Researcher: How does a small protein cover exposed hydrophobic side chains while accommodating the charged and polar groups among them? That is the problem at this site on the thioredoxin domain of Arabidopsis thaliana SUPPRESSOR OF QUENCHING 1, a chloroplast protein.

The target sequence is: ALVGAKSPSFTQNQGEGRVQQFVDYIADLESKQTATTVPEFPSKLDWLNTAPLQFRRDLKGKVVILDFWTYCCINCMHVLPDLEFLEKKYKDMPFTVVGVHSAKFDNEKDLDAIRNAVLRYDISHPVVNDGDMYMWRELGINSWPTFAVVSPNGKVIAQIAGEGHRKDLDDVVAAALT

The starting minibinder, 77 residues long, is: GENIEKIGFSNFSELKEWYMEADSKEYKDFFKKNFPKATLEDEVEFMFAMHDAMTAKDEEEGDRIMEEFLKELLKRR

The two are predicted to dock like this:
Amino acid sequence: ALVGAKSPSFTQNQGEGRVQQFVDYIADLESKQTATTVPEFPSKLDWLNTAPLQFRRDLKGKVVILDFWTYCCINCMHVLPDLEFLEKKYKDMPFTVVGVHSAKFDNEKDLDAIRNAVLRYDISHPVVNDGDMYMWRELGINSWPTFAVVSPNGKVIAQIAGEGHRKDLDDVVAAALT
Amino acid sequence: GENIEKIGFSNFSELKEWYMEADSKEYKDFFKKNFPKATLEDEVEFMFAMHDAMTAKDEEEGDRIMEEFLKELLKRR
Repeated sequence: ALVGAKSPSFTQNQGEGRVQQFVDYIADLESKQTATTVPEFPSKLDWLNTAPLQFRRDLKGKVVILDFWTYCCINCMHVLPDLEFLEKKYKDMPFTVVGVHSAKFDNEKDLDAIRNAVLRYDISHPVVNDGDMYMWRELGINSWPTFAVVSPNGKVIAQIAGEGHRKDLDDVVAAALT
Repeated sequence: GENIEKIGFSNFSELKEWYMEADSKEYKDFFKKNFPKATLEDEVEFMFAMHDAMTAKDEEEGDRIMEEFLKELLKRR
């Protein structure tokens, strides 16, 4: 499976040097051209909080966290403060969160329902309605929430499932921005 | 409480456990059985109420949140 296959170890040293270790890991990954290139968003998807985005046009040169979530998922709500923290920390850097809404229940595919959830939980970052689960399948996602971190070159450099990963995401983003 | 029992669960904790594990068919069947007149908006509000109850300070408050929400929805059964 793609989850974890191309991710650095998050169970090691969380102090000094970890960001540099991730810098080295990313450089090695990209030099060998073994990293998965992020699939482009299908052109007809609906977006909230932004005009439609493309990796090859709008997100080139940015570090992107893809947050695979669905609004029935309480654990997905628990991670929103972590994403808000990162958004504030890196607000002046080439960094963006994109919520990829990946419905668990069929009624969650409805754009108005997703918009209500986005408003209810004060989500300010871009959200795309991946109603056919295209991005989910292409990146091998299998649980909510899952984060995929995309380098400025459009390469998937980490996939992290579950809550409790603020520090891990922060370190990977810091490394990718270096 | 009383309203949670009307939809087949002993308490909020049991409802929460079911909600966390239900698949799309189970959820749809549950909702159709218990709330045959419900709209999409009612289903969305049910999910929001579940989330509020799950983030409540304790199980008693979670029960209260769901009991109050279900009071109105069950009137339309």

Modeller: All the structures and binding outcomes here come from computation, not measurement. Each round alters the binder and compares it with the reference, the best design so far.

Researcher: The first substitution is T55Y, in helix 4, where threonine rests against the target's I74. What happens?

Modeller: It is predicted to weaken binding, so the starting design remains the reference. The variant cannot be placed on the target with confidence, which leaves no contacts to explain the result.

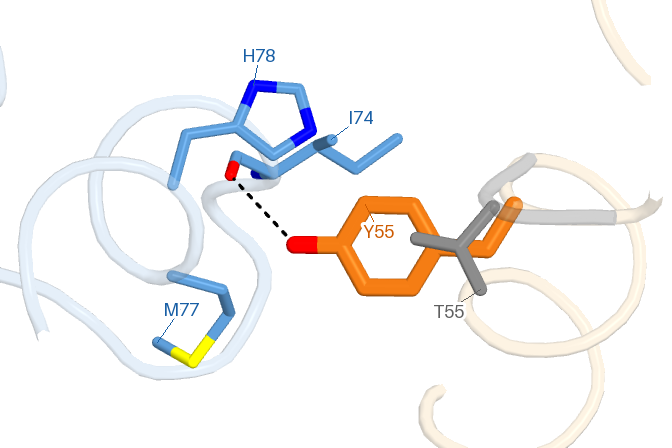
T55Y near target I74, M77 and H78, with the old side chain in gray, the new one in orange and target residues in blue. In every panel, a dashed line is a polar contact in that particular model; the text goes by what most predictions agree on, which may be fewer bonds.

Researcher: What about T55E, at that same threonine beside target I74?

Modeller: The predicted effect is positive, and this becomes the reference. Glutamate still touches I74 and adds a hydrogen bond to target H78. Its methylene groups probably suit the isoleucine while its carboxylate reaches the histidine.

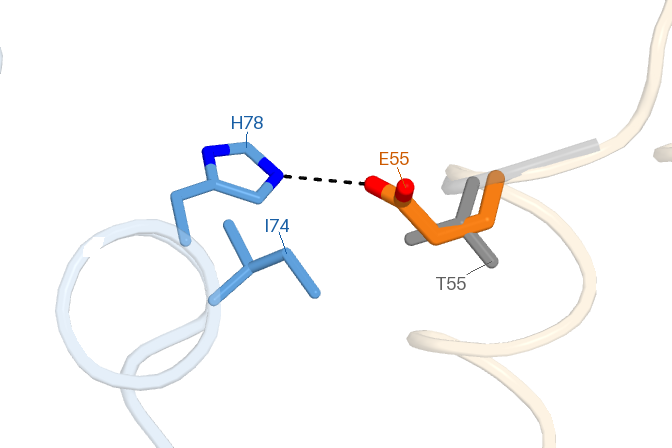
T55E with target I74 and H78.

Researcher: Binder F48, also in helix 4, lies against target N116, A117, R120 and Y121. How does F48Q fare?

Modeller: It is predicted to be very harmful, and phenylalanine stays. No reliable bound arrangement emerges, so I can only infer that a flexible, polar amide is a poor replacement for a flat, nonpolar ring on this target helix.

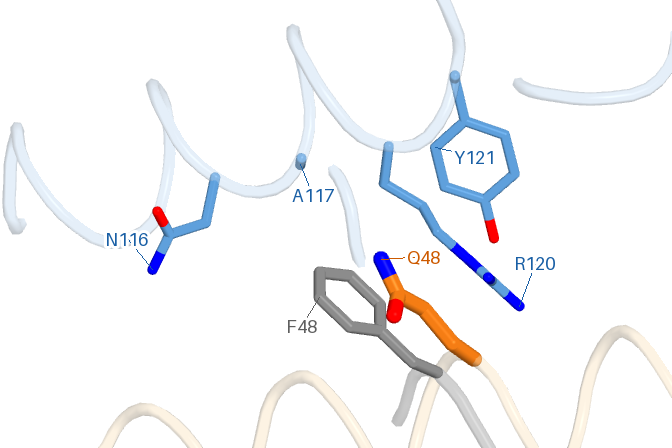
F48Q with target N116, A117, R120 and Y121.

Researcher: In helix 3, binder Y27 touches target F105. What does Y27M do?

Modeller: It is predicted to strengthen binding and is carried forward. Methionine keeps the F105 contact, and binder K28 gains a salt bridge to target D106. A more flexible side chain may let helix 3 settle better against this loop.

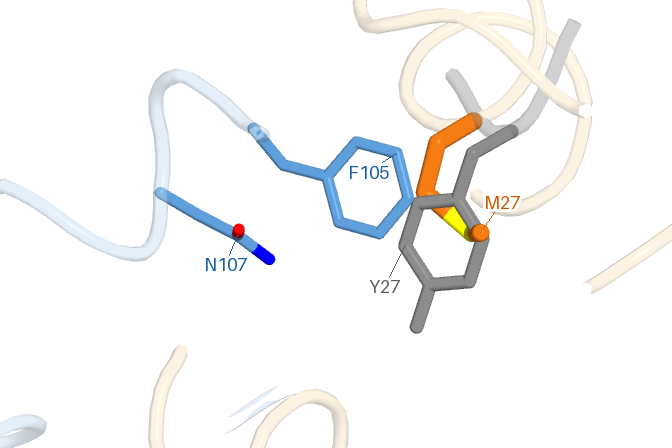
Y27M with target F105 and N107.

Researcher: M47A shortens a helix 4 side chain that meets target Y71, C72 and F105. What is the result?

Modeller: The substitution is predicted to be helpful and joins the reference. Alanine touches only Y71, and binder Y19 loses its hydrogen bond to the backbone of target C72. Those losses don't explain the gain, though methionine may have been crowding the space.

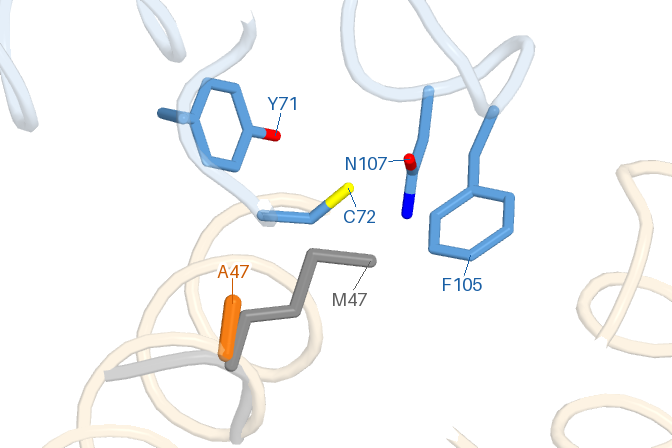
M47A with target Y71, C72, F105 and N107.

Researcher: One turn away, binder V44 sits against target Y71 and A113. How about V44D?

Modeller: The predicted effect is strongly negative, so valine stays. Aspartate still touches Y71 and hydrogen-bonds to it and to target N107. However, binder L40 loses contact with target D110 and A113, and binder S24 loses its hydrogen bond to the backbone of target D106. Stripping water from a carboxylate probably costs more than the new bonds repay.

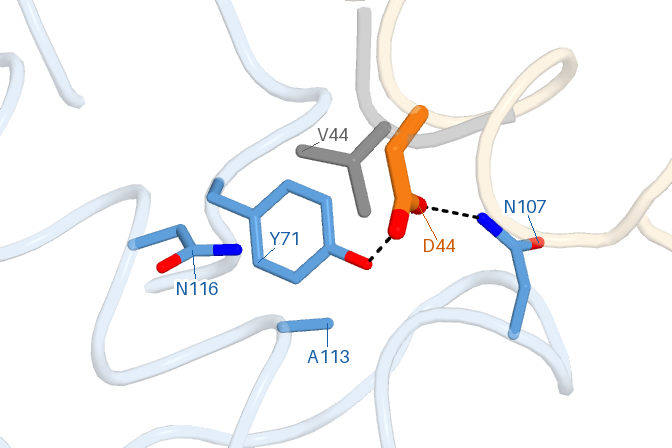
V44D with target Y71, N107, A113 and N116.

Researcher: E55I replaces the glutamate that touches target I74 and hydrogen-bonds to H78. What follows?

Modeller: It is predicted to weaken binding greatly and is dropped. Isoleucine keeps the I74 contact but cannot hydrogen-bond to the histidine, suggesting that nonpolar contact is only part of this position's job.

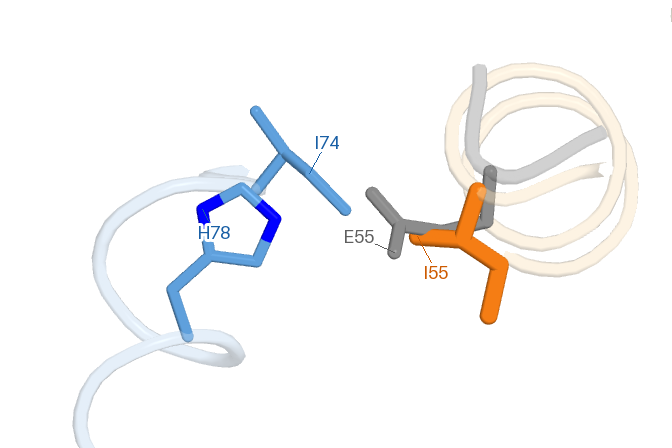
E55I with target I74 and H78.

Researcher: Binder A22, in a loop, only grazes target K104 and F105. What does A22V change?

Modeller: It is predicted to be harmless but brings no benefit, so the reference stands. Valine meets F105, its backbone hydrogen-bonds to K104, and binder L40 reaches target N107. Meanwhile, binder M20 loses its own backbone bond to K104, so the changes may cancel.

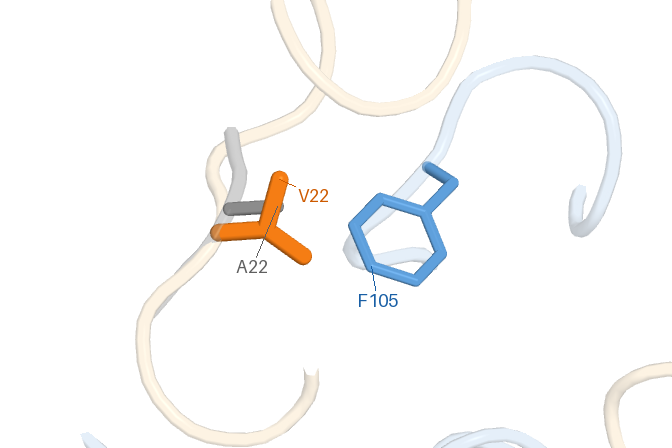
A22V with target F105.

Researcher: The next round combines M20V, A22S and F48L. In helix 2, M20 bonds through its backbone to target K104. A22 brushes target K104 and F105, and F48 covers target N116, A117, R120 and Y121. What is the outcome?

Modeller: Together they are predicted to be very harmful, and none is kept. The binder sits differently, with none of the new residues in steady contact with the target. Losing the phenylalanine is a plausible cause, given F48Q, but this round cannot separate the three.

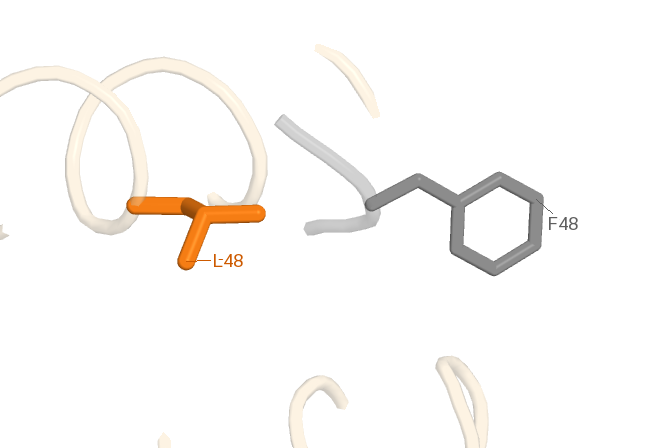
F48L, with the old binder laid onto the new pose and no target residue near enough to draw.

Researcher: What about E55K, reversing the charge of the glutamate that contacts target I74 and H78?

Modeller: A large negative effect is predicted, and glutamate stays. Lysine lies against I74, but the H78 hydrogen bond disappears. Taken with E55I, this suggests that the histidine favors an acceptor, perhaps especially a negatively charged one.

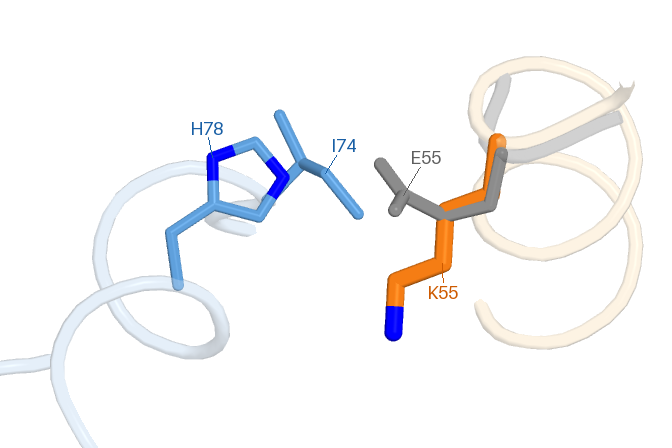
E55K with target I74 and H78.

Researcher: Binder I7, in helix 1, makes no consistent contact with the target. How does I7V do?

Modeller: The predicted effect is neutral, and the reference is unchanged. Valine makes no steady contact either, so the target is probably indifferent to the missing methyl group.

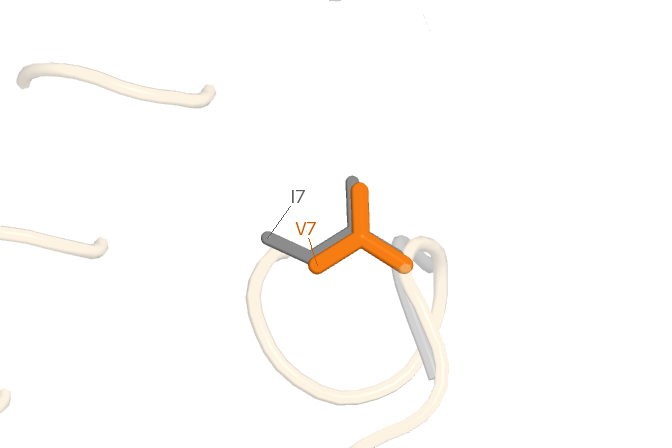
I7V, with no target residue near enough to draw.

Researcher: F48Y adds a hydroxyl to the ring lying on target N116, A117, R120 and Y121. What happens?

Modeller: That is predicted to weaken binding, so it is not adopted. Tyrosine still touches N116, R120 and Y121, and hydrogen-bonds to N116 and the backbone of A117, but binder A47 loses contact with target Y71. Accommodating the hydroxyl may shift helix 4 enough to outweigh those bonds.

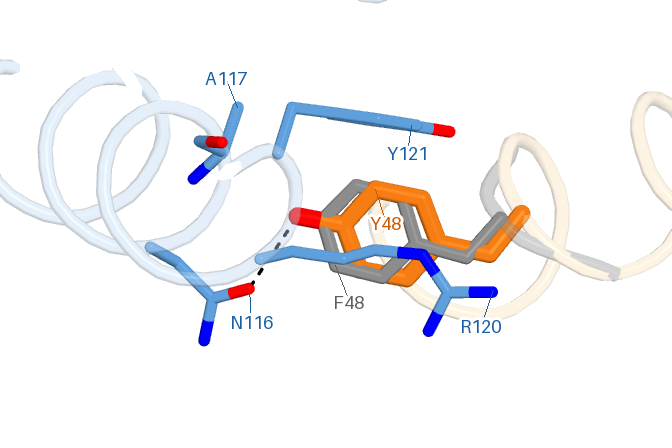
F48Y with target N116, A117, R120 and Y121.

Researcher: Now K28E, L40P and E43V come together. K28, in helix 3, forms a salt bridge with target D106. In helix 4, L40 touches target D110 and A113, and E43 hydrogen-bonds to target N107. How does the set fare?

Modeller: It is predicted to strengthen binding greatly, and all three enter the reference. V43 rests against target F105 and N107, P40 retains the D110 contact, and E28 sits near the like-charged D106. Binder Y19 gains contact with target C72. Target K104 now hydrogen-bonds to the backbone of binder A22 instead of M20. Binder S24 leaves target F105 and switches its hydrogen bond from the backbone of D106 to that of K104.

Valine may suit the aromatic F105, and proline is often tolerated near a helix's start, but no single substitution can take the credit. The like-charge pairing could even be a cost that the others outweigh.

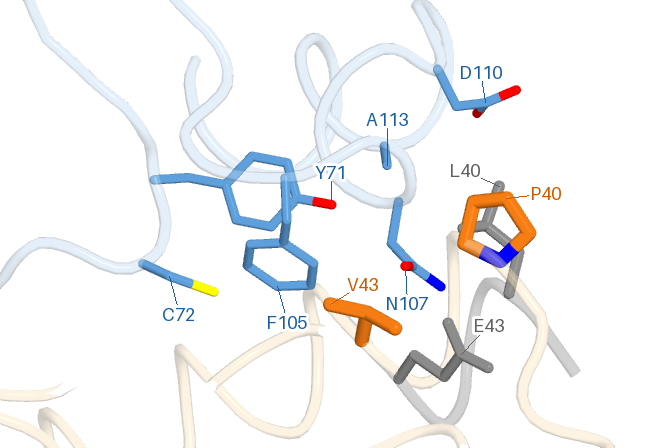
L40P and E43V with target Y71, C72, F105, N107, D110 and A113.

Researcher: Binder A47 now touches target Y71 and C72. What does A47S do?

Modeller: It is predicted to be harmless, with no real gain, so alanine remains. Serine touches only Y71. Binder E28 reaches target F105, and binder H51 gains hydrogen bonds to the backbone at target C72 and I74. Serine is probably small enough to fit, although the extra bonds bring no evident advantage.

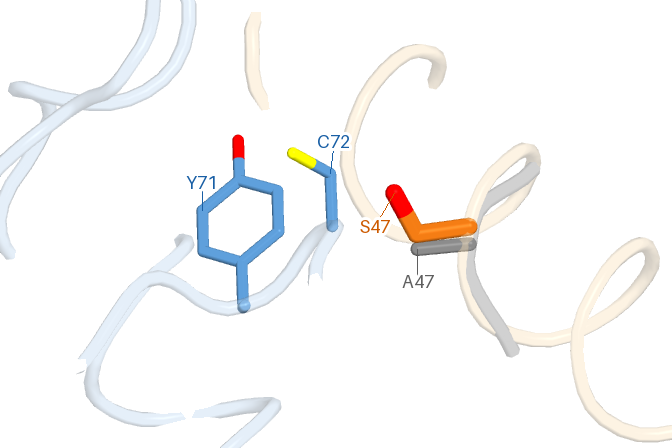
A47S with target Y71 and C72.

Researcher: And A47Y, at the same alanine beside target Y71 and C72?

Modeller: This one is predicted to be very harmful and is discarded. Tyrosine contacts target Y71, C72, F105 and N107, hydrogen-bonding to the last, and binder S24 and H51 also gain interactions. But binder Y19 and M20 lose their contacts with target C72 and I74, and binder A22 loses its bond to target K104. The ring may wedge the neighboring surfaces apart.

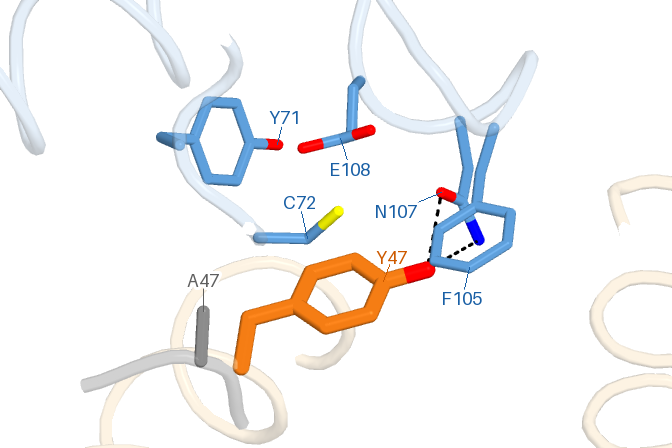
A47Y with target Y71, C72, F105, N107 and E108.

Researcher: Another round joins S24D, V43P and A47F. S24, in helix 3, touches target K104 and hydrogen-bonds to its backbone. V43 meets target F105 and N107, and A47 meets target Y71 and C72. What is predicted?

Modeller: The predicted effect is strongly negative, so the reference holds. D24 touches target F105 and bonds to the backbone of D106, P43 hardly reaches N107, and F47 spreads across target Y71, C72, F105 and E108. Binder Y19 and M27 both lose target C72. Bulk at position 47 would fit the A47Y result, but proline could also distort helix 4, and the effects are not separable.

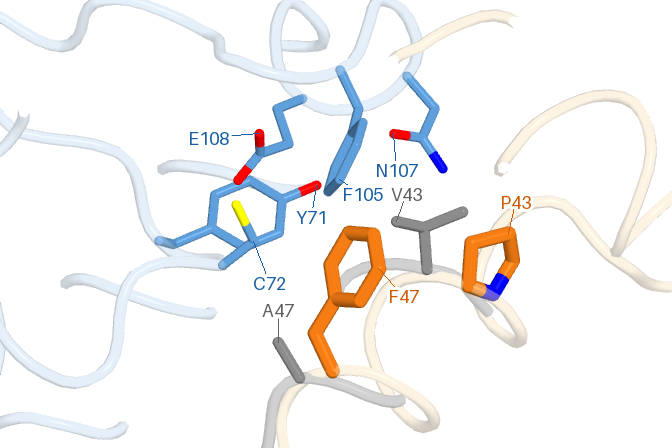
A47F and V43P with target Y71, C72, F105, N107 and E108.

Researcher: F48W enlarges the ring that covers target N116, A117, R120 and Y121. How does it compare?

Modeller: It is predicted to weaken binding sharply, and phenylalanine stays. Tryptophan touches the same residues, but binder M27 and H51 lose contact with target C72. The larger ring may prop the binder away from that loop.

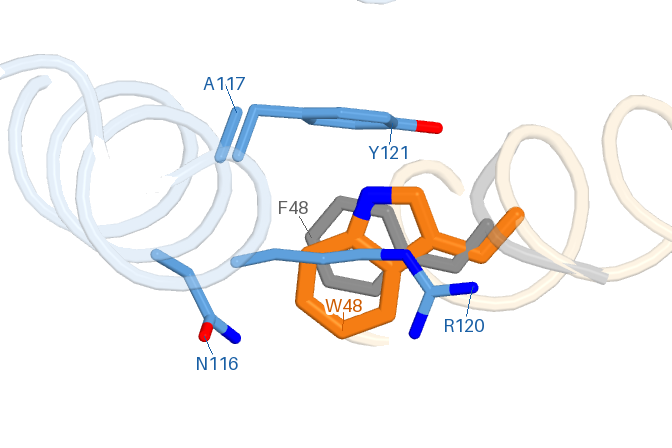
F48W with target N116, A117, R120 and Y121.

Researcher: Binder M54, in helix 4, leans on target I74. What about M54I?

Modeller: Predicted binding is essentially unchanged, and methionine is retained. Isoleucine also meets I74, while binder H51 trades target C72 for M77. Either nonpolar side chain seems adequate here.

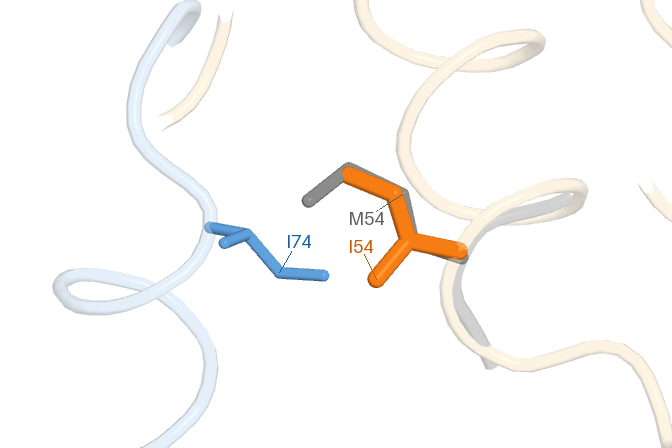
M54I with target I74.

Researcher: Which design comes out best overall?

Modeller: The one carrying Y27M, K28E, L40P, E43V, M47A and T55E. Together these are predicted to strengthen binding greatly over the start, and the interface is modelled with confidence.

Its sequence is: GENIEKIGFSNFSELKEWYMEADSKEMEDFFKKNFPKATPEDVVEFAFAMHDAMEAKDEEEGDRIMEEFLKELLKRR

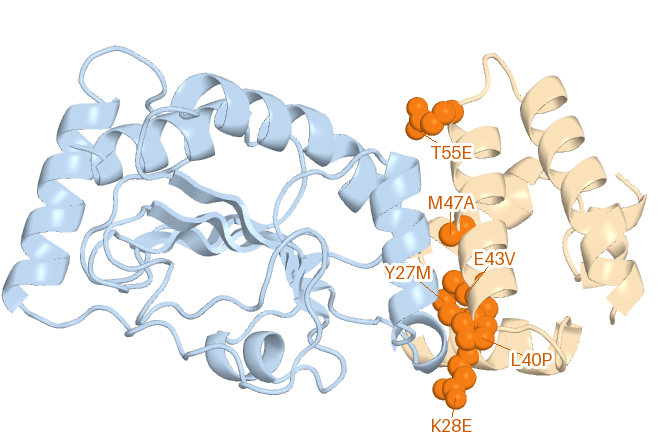
The final complex, with the target in pale blue, the binder in pale orange and side chains that differ from the start as orange spheres.

Researcher: So what does this target want from a binder?

Modeller: The predictions favor an interface carried by helix 4, with closely fitted side chains. That means phenylalanine at binder position 48 against target N116, A117, R120 and Y121, alanine or serine at 47 beside target Y71, and valine at 44. Glutamate is favored at 55, where it reaches target I74 and H78, and either methionine or isoleucine serves at 54. Binder H51 hydrogen-bonds to target Y121 and binder D52 pairs with target R120, though neither is varied.

Around target F105, the predictions favor methionine over tyrosine at binder position 27, and valine at 43 as part of a set with P40 and E28. They disfavor bulk at 47, aspartate at 44, a larger or more polar residue at 48, and isoleucine or lysine at 55. They also caution against adding hydrogen bonds or local contacts at the expense of the neighboring fit.